# Substitutions in a minibinder against a DUF2442 domain-containing protein

The target is a DUF2442 domain-containing protein from Pseudomonadota.

Target sequence: MAIQATVTTVYGEERLLYIRLNNMETSNHGVTSQAKFRGFLSMEAYDNKNHFMWEQDIEFIADVSQPLWPQAYEALKAEADLTDAVDLMD

Starting binder sequence: GVTIELDPARVTIYDDDGNVLAVFDLTKGQIVAKDDYLVRFSVNDDGNAELTLSRLDDPDRALATVRFKQEPQ

The predicted pose of the binder on its target:
């Protein structure tokens, strides 16, 4: 699972990146969950283990009884205001 | 004590009487647990995952820690 969205890279350039969930921590009692997302030039760049160009940490409330991965991506879109985000299914 | 069952589809944690305390469904990425238990789950893109079970009123004392492979999806 991934998204494609325009962000400002660590080099200061506005760029459409391939963004994936990198890390997540969550629990079942409504404690604030944490996720780290990283943005790459492309899926090929990610697959080749190239260095990321953008990183975002988010906090969100998860319902762990539901699929976790979609919840993290939706929280990223809302938190980072990624208005042009497109879901990429694996 | 507790008993841990790991199979390709899930991690299940039981008490001494055989009651299910917690289940992590690996295929859906979902956690179901009894209300008085705290489950903490972490994962990274290297596929290293950790599930920790404790009592909600004693969160720093892990009753079980399970490490397994699960990449973020």
């Amino acid at each position: 699972m991934a998204i494609q969205a325009t962000v400002t890279t660590v080099y200061g350039e506005e760029r459409l990146l391939y963004i994936r969930l990198n890390n997540m921590e969550t629990s079942n009692h409504g404690v604030t969950s944490q996720a780290k997302f990283r943005g790459f030039l492309s899926m090929e760049a990610y697959d080749n283990k190239n260095h990321f160009m953008w990183e975002q940490d988010i906090e969100f409330i998860a319902d762990v009884s539901q699929p976790l991965w979609p919840q993290a991506y939706e929280a990223l879109k809302a938190e980072a205001d990624l208005t042009d985000a497109v879901d990429l299914m694996d | 004590g507790v008993t841990i069952e790991l199979d390709p589809a899930r991690v299940t944690i039981y008490d001494d009487d055989g009651n299910v305390l917690a289940v992590f469904d690996l295929t859906k990425g979902q956690i179901v647990a009894k209300d008085d238990y705290l489950v903490r789950f972490s994962v990274n893109d290297d596929g290293n995952a950790e599930l920790t079970l404790s009592r909600l009123d004693d969160p720093d004392r892990a009753l079980a820690t399970v490490r397994f492979k699960q990449e973020p999806q």

All structures and binding effects described here are computed predictions, not experimental measurements.

## Binder strands 4 and 5 and nearby loops

Variant Asn44Asp/Asp57Ser, modelled against the target, shows a large loss in affinity relative to the starting design. Binder Asn44, on strand 5, grazes target Asn22 and Asn23, whereas the aspartate makes no lasting contact. Binder loop position 57 has no stable contact in either form, and binder Gln73 loses its packing against target Trp69. These small changes do not explain so large an effect. The starting design remains the incumbent, the best design so far and the basis for the next variant.

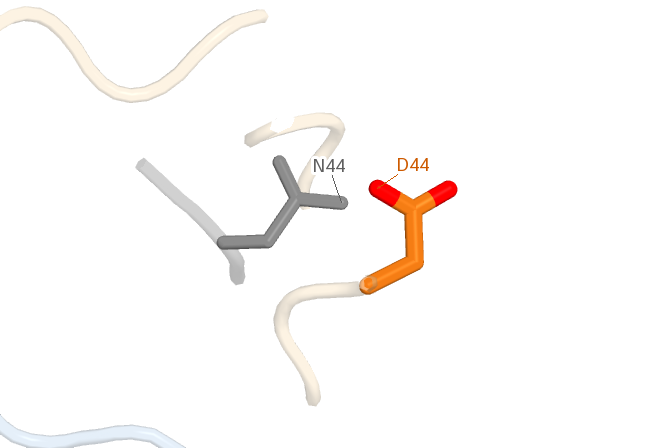
Asn44Asp, with the old binder laid onto the new pose, the old side chain gray and the new one orange; target residues, blue in close-ups, are too distant to be drawn here. Dashes in these pictures mark polar contacts in a single prediction; a bond that most other predictions lack is treated as absent in the text.

If we introduce Ile31Leu/Phe41Arg, the prediction is much looser binding. In the incumbent, binder Ile31 rests on target Val64, and binder Phe41 lies against target Met24, Thr26 and Trp69. The variant cannot be placed reliably on the target, so its contacts are unknown. A charged arginine probably suits the largely nonpolar surroundings of Phe41 poorly, although the leucine may also contribute.

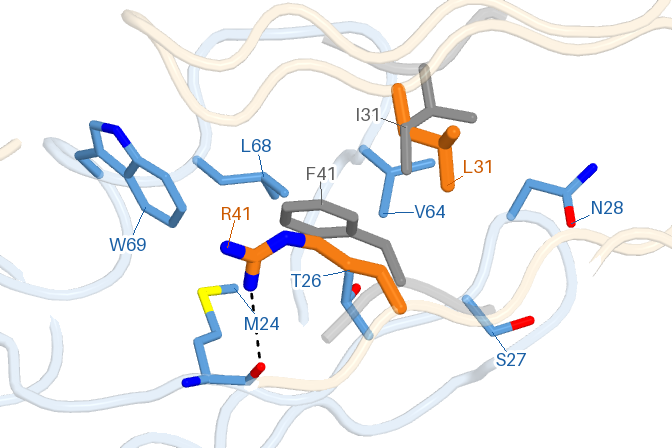
Phe41Arg and Ile31Leu, with target residues including Met24, Thr26, Val64 and Trp69.

Relative to the incumbent, Lys28Tyr/Leu38Met/Asp45Ile/Pro72Leu is predicted to reduce binding. Binder Tyr28 settles against target Pro67 and forms a backbone hydrogen bond with target Leu68, while Met38 keeps the contact with target His29. Binder Ile45 additionally reaches target Tyr46, and Leu72 extends its packing from target Leu21 to Asn22 and Trp69. The interface gains contacts, which leaves the loss unexplained.

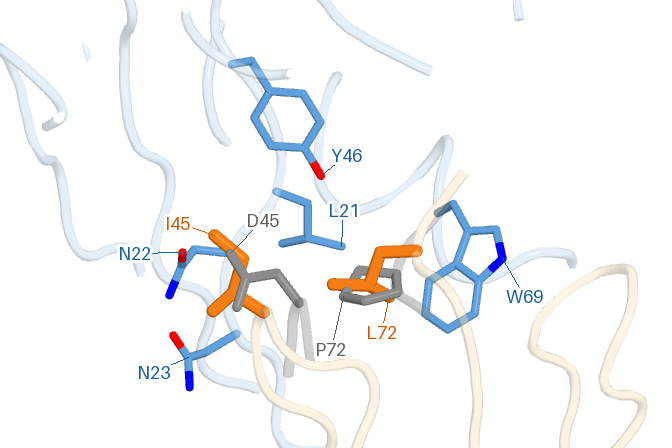
Pro72Leu and Asp45Ile, with target Leu21, Asn22, Asn23, Tyr46 and Trp69.

Variant Leu38Ser/Ser42Asn/Asn44Tyr/Asp45Gln gives a large loss in computed affinity. In the incumbent, binder Leu38, Ser42 and Asp45 lie against target His29, Glu25 and Asn22, respectively, and binder Asn44 makes only glancing contact. No dependable bound arrangement emerges for the variant. Changing so much along strand 5 may disturb its backbone pairing with the target, but no single substitution can be blamed.

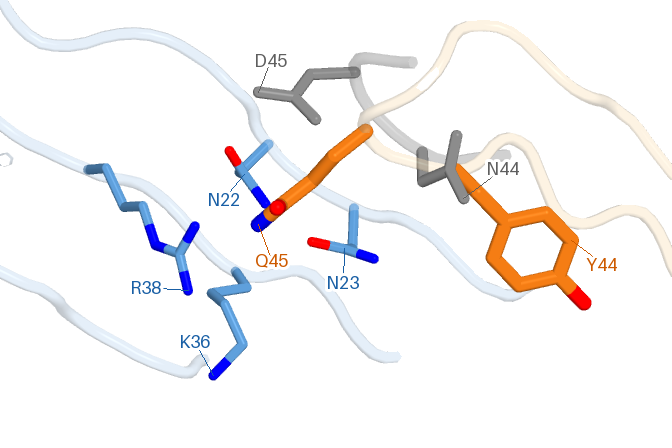
Asp45Gln and Asn44Tyr, with the variant laid onto the earlier design's pose beside target Asn22, Asn23, Lys36 and Arg38.

With Ile31Val/Asp45Leu introduced, we see looser predicted binding. Both binder positions keep their backbone hydrogen bonding and packing, 31 with target Val64 and 45 with target Asn22. Valine offers less nonpolar surface than isoleucine, and leucine puts a hydrophobic group beside a polar amide; either could account for the decline.

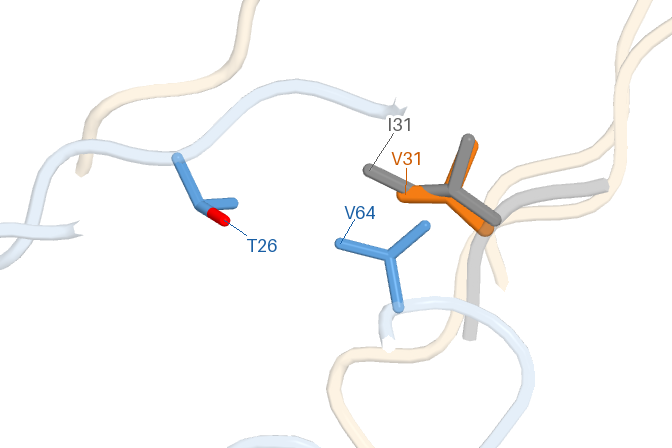
Ile31Val, with target Thr26 and Val64.

## The target's Ser65–Trp69 patch and the binder loops

The predicted effect of Gln30Ile/Asp35Pro/Glu50Arg is to improve binding. Binder Ile30 gives up the glutamine's hydrogen bond to the backbone of target Ser65 but still covers target Ser65, Gln66 and Pro67. Binder Pro35 retains the backbone hydrogen bond to target His29, position 50 stays out of the interface, and binder Pro72 leaves target Leu21. Isoleucine favors strands and proline restricts loops, so the gain may reflect a binder better held in its bound shape. All three substitutions are carried forward in the new incumbent.

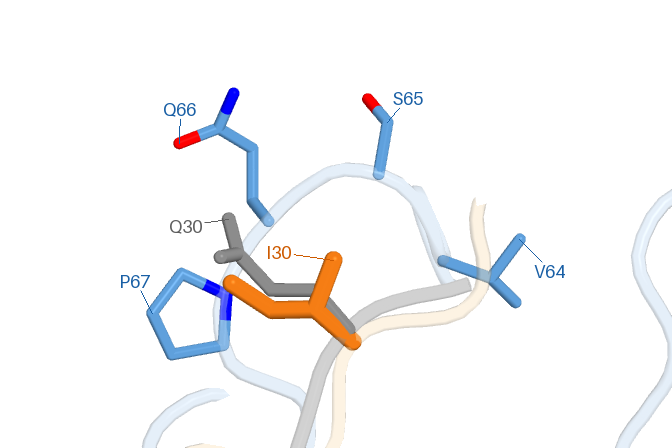
Gln30Ile, with target Val64, Ser65, Gln66 and Pro67.

Modelled against the target, Lys28Leu/Phe41Glu/Ser42Leu/Leu56Thr shows a large loss in affinity. Binder Glu41 keeps the backbone pairing with target Thr26 but none of the ring's packing against target Met24, Thr26 and Trp69. Binder Gln70 and Gln73 also come away from that tryptophan. Binder Leu28 loses the hold that lysine has on target Pro67 and Leu68 in this incumbent, while positions 42 and 56 keep their partners. Replacing an aromatic ring with a carboxylate in a nonpolar site is the likeliest cause, though it is not isolated.

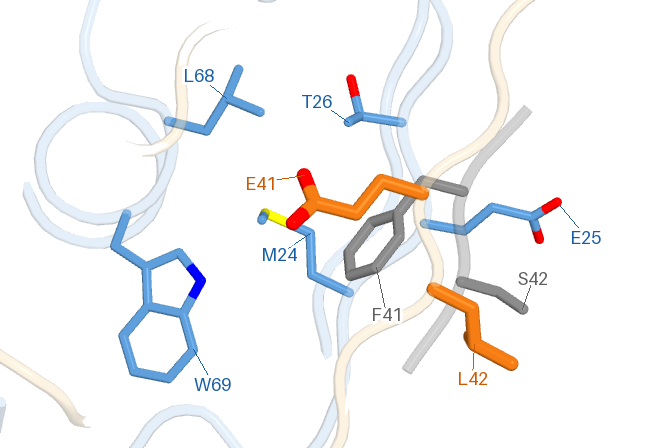
Phe41Glu and Ser42Leu, with target Met24, Glu25, Thr26, Leu68 and Trp69.

If we introduce Leu26Tyr/Leu56Tyr/Gln73Trp, looser binding is expected. Binder Tyr26 gains a backbone hydrogen bond to target Trp69, and Tyr56 stays against target His29. At the binder's C-terminus, Trp73 keeps the glutamine's contact with target Trp69 and spreads onto target Leu21 and Asn22, with new hydrogen bonds nearby. The added contacts do not account for the result.

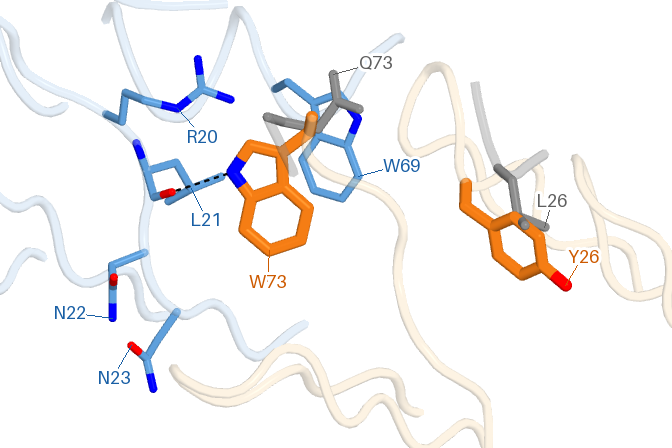
Gln73Trp and Leu26Tyr, with target Arg20, Leu21, Asn22, Asn23 and Trp69.

Compared with the incumbent, Lys28Glu/Glu71Pro is predicted to improve binding. Binder Glu28 meets target Pro67 and Leu68 just as the lysine does, and binder position 71 has no persistent contact before or after. Elsewhere, binder Phe24 gains packing against target Trp69, while binder Asp45 loses its backbone hydrogen bond with target Asn22. Redistributed charge or a stiffer C-terminal loop could be responsible, but the contacts offer no clear explanation. This variant becomes the incumbent.

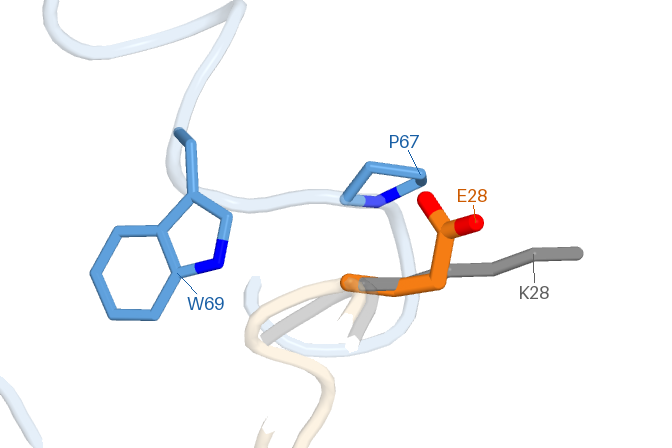
Lys28Glu, with target Pro67 and Trp69.

## Binder position 38 and the target's Ser27–His29 segment

Variant Phe24Tyr/Leu26Ile/Leu38Asp/Asn44Asp yields a gain in computed affinity. The substituted residues themselves engage the target less overall: binder positions 24 and 26 draw back from target Trp69, and Asp38 only skims target Ser27, Asn28 and His29, where leucine packs against the histidine. Binder position 44 remains marginal.

Elsewhere, binder Arg40 gains packing against target Ser27, Val43 does so against target Trp69, and Asp45 recovers its backbone bond with target Asn22. Binder Thr27 and Glu28 loosen their hold on the target's Pro67–Trp69 stretch. The gain may therefore come from better seating of strand 5 at the expense of loop contacts. All four substitutions pass into the incumbent, including Asn44Asp, which was also part of the unfavorable first variant.

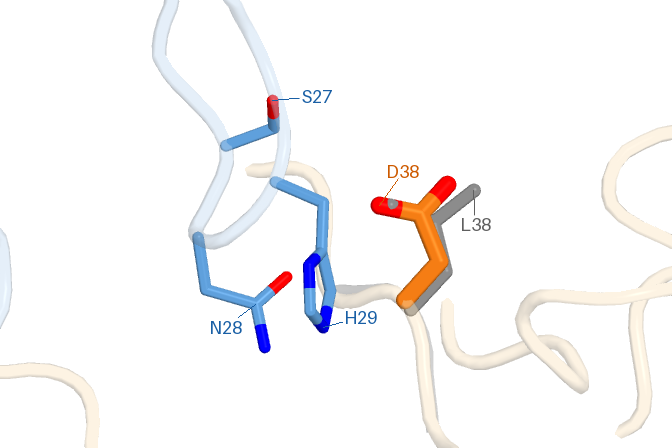
Leu38Asp, with target Ser27, Asn28 and His29.

When we introduce Asp38Asn/Asp44Ser, predicted binding holds steady. Binder position 38 still brushes target Ser27, Asn28 and His29, and position 44 still brushes target Asn22 and Asn23. The negative charges appear dispensable when small polar residues take their place. The incumbent is retained, with both aspartates.

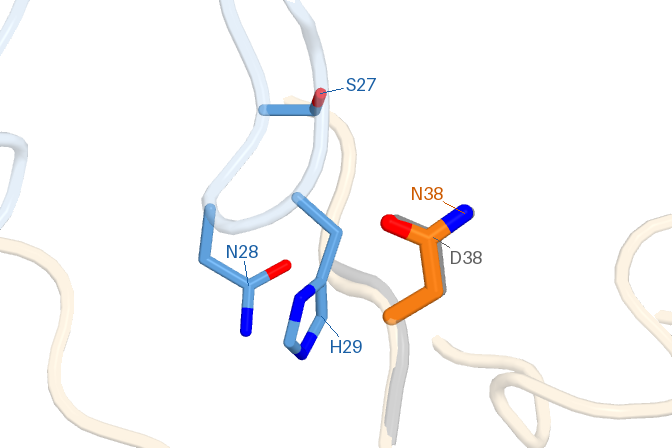
Asp38Asn, with target Ser27, Asn28 and His29.

## The central strands and their flanks

The modelled effect of Ile31Val/Pro35Ser/Val39Ile is to reduce binding sharply. Binder Val31 keeps its contacts with target Val64, and Ile39 keeps its backbone hydrogen bonding with target Asn28. Binder Ser35, however, loses the proline's backbone bond to target His29, and binder Arg40 leaves target Ser27, although Phe41 gains contact with target Leu68. A more flexible loop is a plausible cause, but Ile31Val has now appeared in two unfavorable variants and may share responsibility.

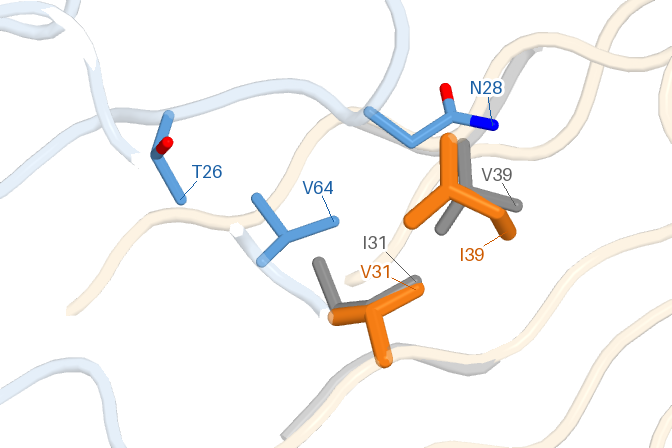
Val39Ile and Ile31Val, with target Thr26, Asn28 and Val64.

Variant Pro8Ala/Gly29Ser/Ile30Gly/Phe41Leu shows a large loss in predicted affinity. Without a side chain, binder Gly30 gives up the packing across target Ser65, Gln66 and Pro67, and it may also destabilize strand 4. Binder Leu41 still touches target Thr26 but no longer reaches target Trp69, which suggests that hydrophobic character alone may not replace the ring. Binder Ser29 picks up contact with that tryptophan, evidently without compensating, and binder position 8 lies outside the interface.

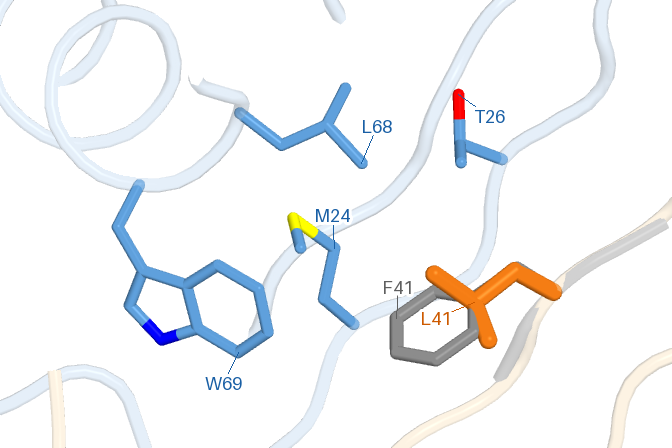
Phe41Leu, with target Met24, Thr26, Leu68 and Trp69.

If we introduce Ile30Gln/Asp38His/Val39Ala/Leu56Ile, binding is expected to stay about the same. Binder Gln30 covers the same target residues as isoleucine, and Ile56 remains against target His29. Binder His38 adds a hydrogen bond to target Ser27 and packs against it and target His29. Binder Ala39 preserves the bonding to target Asn28, as befits a contact made through the backbone. The substitutions may be individually neutral or may offset one another, and none is carried forward.

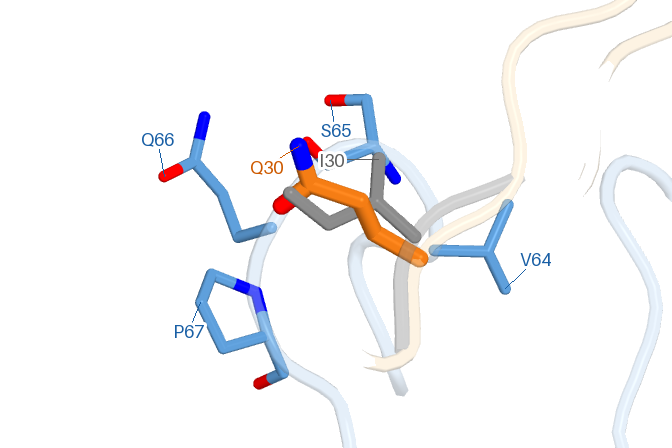
Ile30Gln, with target Val64, Ser65, Gln66 and Pro67.

Relative to the incumbent, Glu28Phe/Gln73Tyr is computed to reduce binding. Binder Phe28 restores packing against target Pro67 and a backbone bond with target Leu68. Binder Tyr73 stays on target Trp69 and exchanges a backbone bond with target Met1 for contacts with target Arg20, Leu21 and Asn22. Meanwhile, binder Val43 leaves the tryptophan, and Asp45 trades its backbone pairing and packing with target Asn22 for a side-chain hydrogen bond. The aromatic loop residues may gain their contacts at a cost to the seating of strand 5.

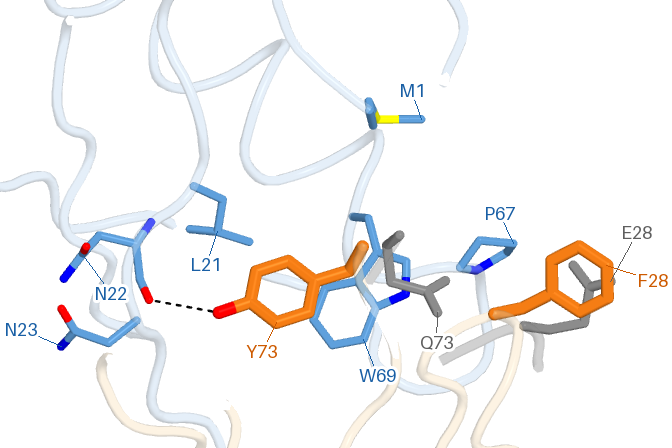
Gln73Tyr and Glu28Phe, with target Met1, Leu21, Asn22, Asn23, Pro67 and Trp69.

Variant Ile30Val/Asp38Leu, modelled against the target, loses affinity. Binder Val30 keeps the isoleucine's partners, and Leu38 again lies against target His29. Binder Phe41 gains contact with target Met24, but Arg40 leaves target Ser27, Val43 leaves target Trp69, and Gln73 loses its bond with target Met1. The Arg40 and Val43 contacts are those gained when Asp38 entered the design, so leucine may favor a poorer seating of the strand, although an effect of the smaller valine cannot be excluded.

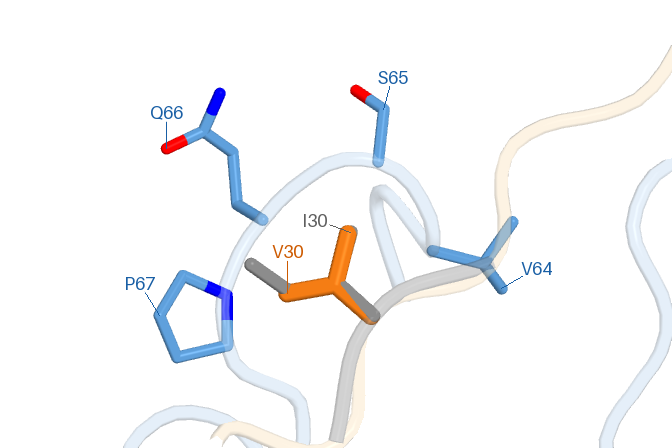
Ile30Val, with target Val64, Ser65, Gln66 and Pro67.

With Ile30Tyr/Val39Thr/Phe41Thr/Asp45Thr introduced, the prediction is much looser binding. The binder's new threonines at 39, 41 and 45 form side-chain hydrogen bonds to target Asn28, Thr26 and Asn22, respectively. However, binder position 41 loses its packing against target Thr26 and Trp69, Tyr30 misses target Pro67, and binder Pro35 and Ser42 disengage from target His29 and Glu25. Hydrogen bonds that must compete with water probably cannot repay the lost nonpolar packing. The incumbent stands.

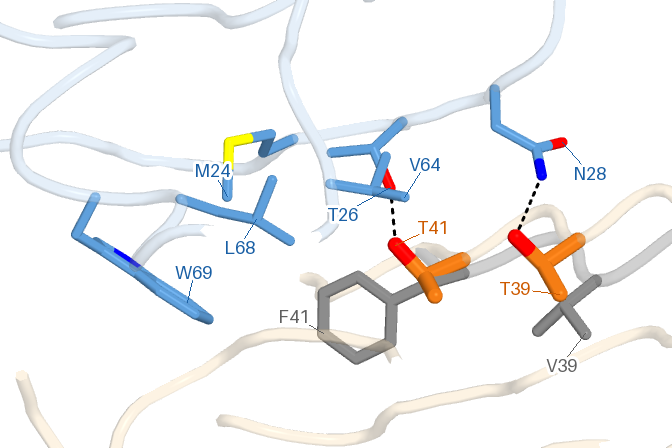
Phe41Thr and Val39Thr, with target residues including Met24, Thr26, Asn28 and Trp69.

## The interface as a whole

The best design overall is Phe24Tyr/Leu26Ile/Lys28Glu/Gln30Ile/Asp35Pro/Leu38Asp/Asn44Asp/Glu50Arg/Glu71Pro. Its interface is modelled with confidence, and it is predicted to bind far better than the starting design.

Final binder sequence: GVTIELDPARVTIYDDDGNVLAVYDITEGIIVAKPDYDVRFSVDDDGNARLTLSRLDDPDRALATVRFKQPPQ

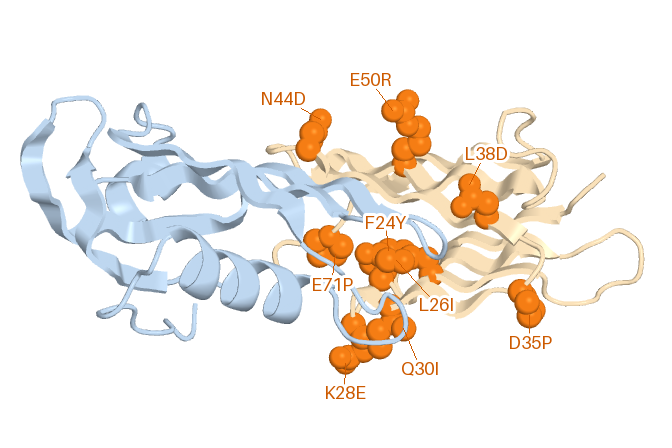
The whole final complex, with the target pale blue, the binder pale orange and the side chains that differ from the start shown as orange spheres.

The predictions favor a binder that pairs with this target through its backbone. Binder Val39, Phe41, Val43 and Asp45 bond to target Asn28, Thr26, Met24 and Asn22, respectively, while binder Gly29 and Ile31 bond to target Leu68 and Val64. The backbones of binder Pro35 and Tyr37 hold target His29.

Among binder side chains, the predictions favor phenylalanine at 41, against target Thr26 and Trp69, and isoleucine at 31, against target Val64. Every variant replacing either fares worse, and far worse for Phe41, although always alongside other substitutions. Binder Val43, Gln70 and Gln73 complete the packing around the tryptophan. Binder position 30 suits a side chain that spans target Ser65 to Pro67, such as isoleucine or glutamine. Prolines at binder positions 35 and 71 accompany gains, and in the final background position 38 accepts aspartate, asparagine or histidine, while 44 accepts aspartate or serine.

The predictions argue against charged or smaller residues at binder position 41, glycine at 30, and bulky hydrophobic or aromatic additions at loop positions 28, 72 and 73. Extra contacts at the rim appear to be worth less than well-seated strands and an intact nonpolar center.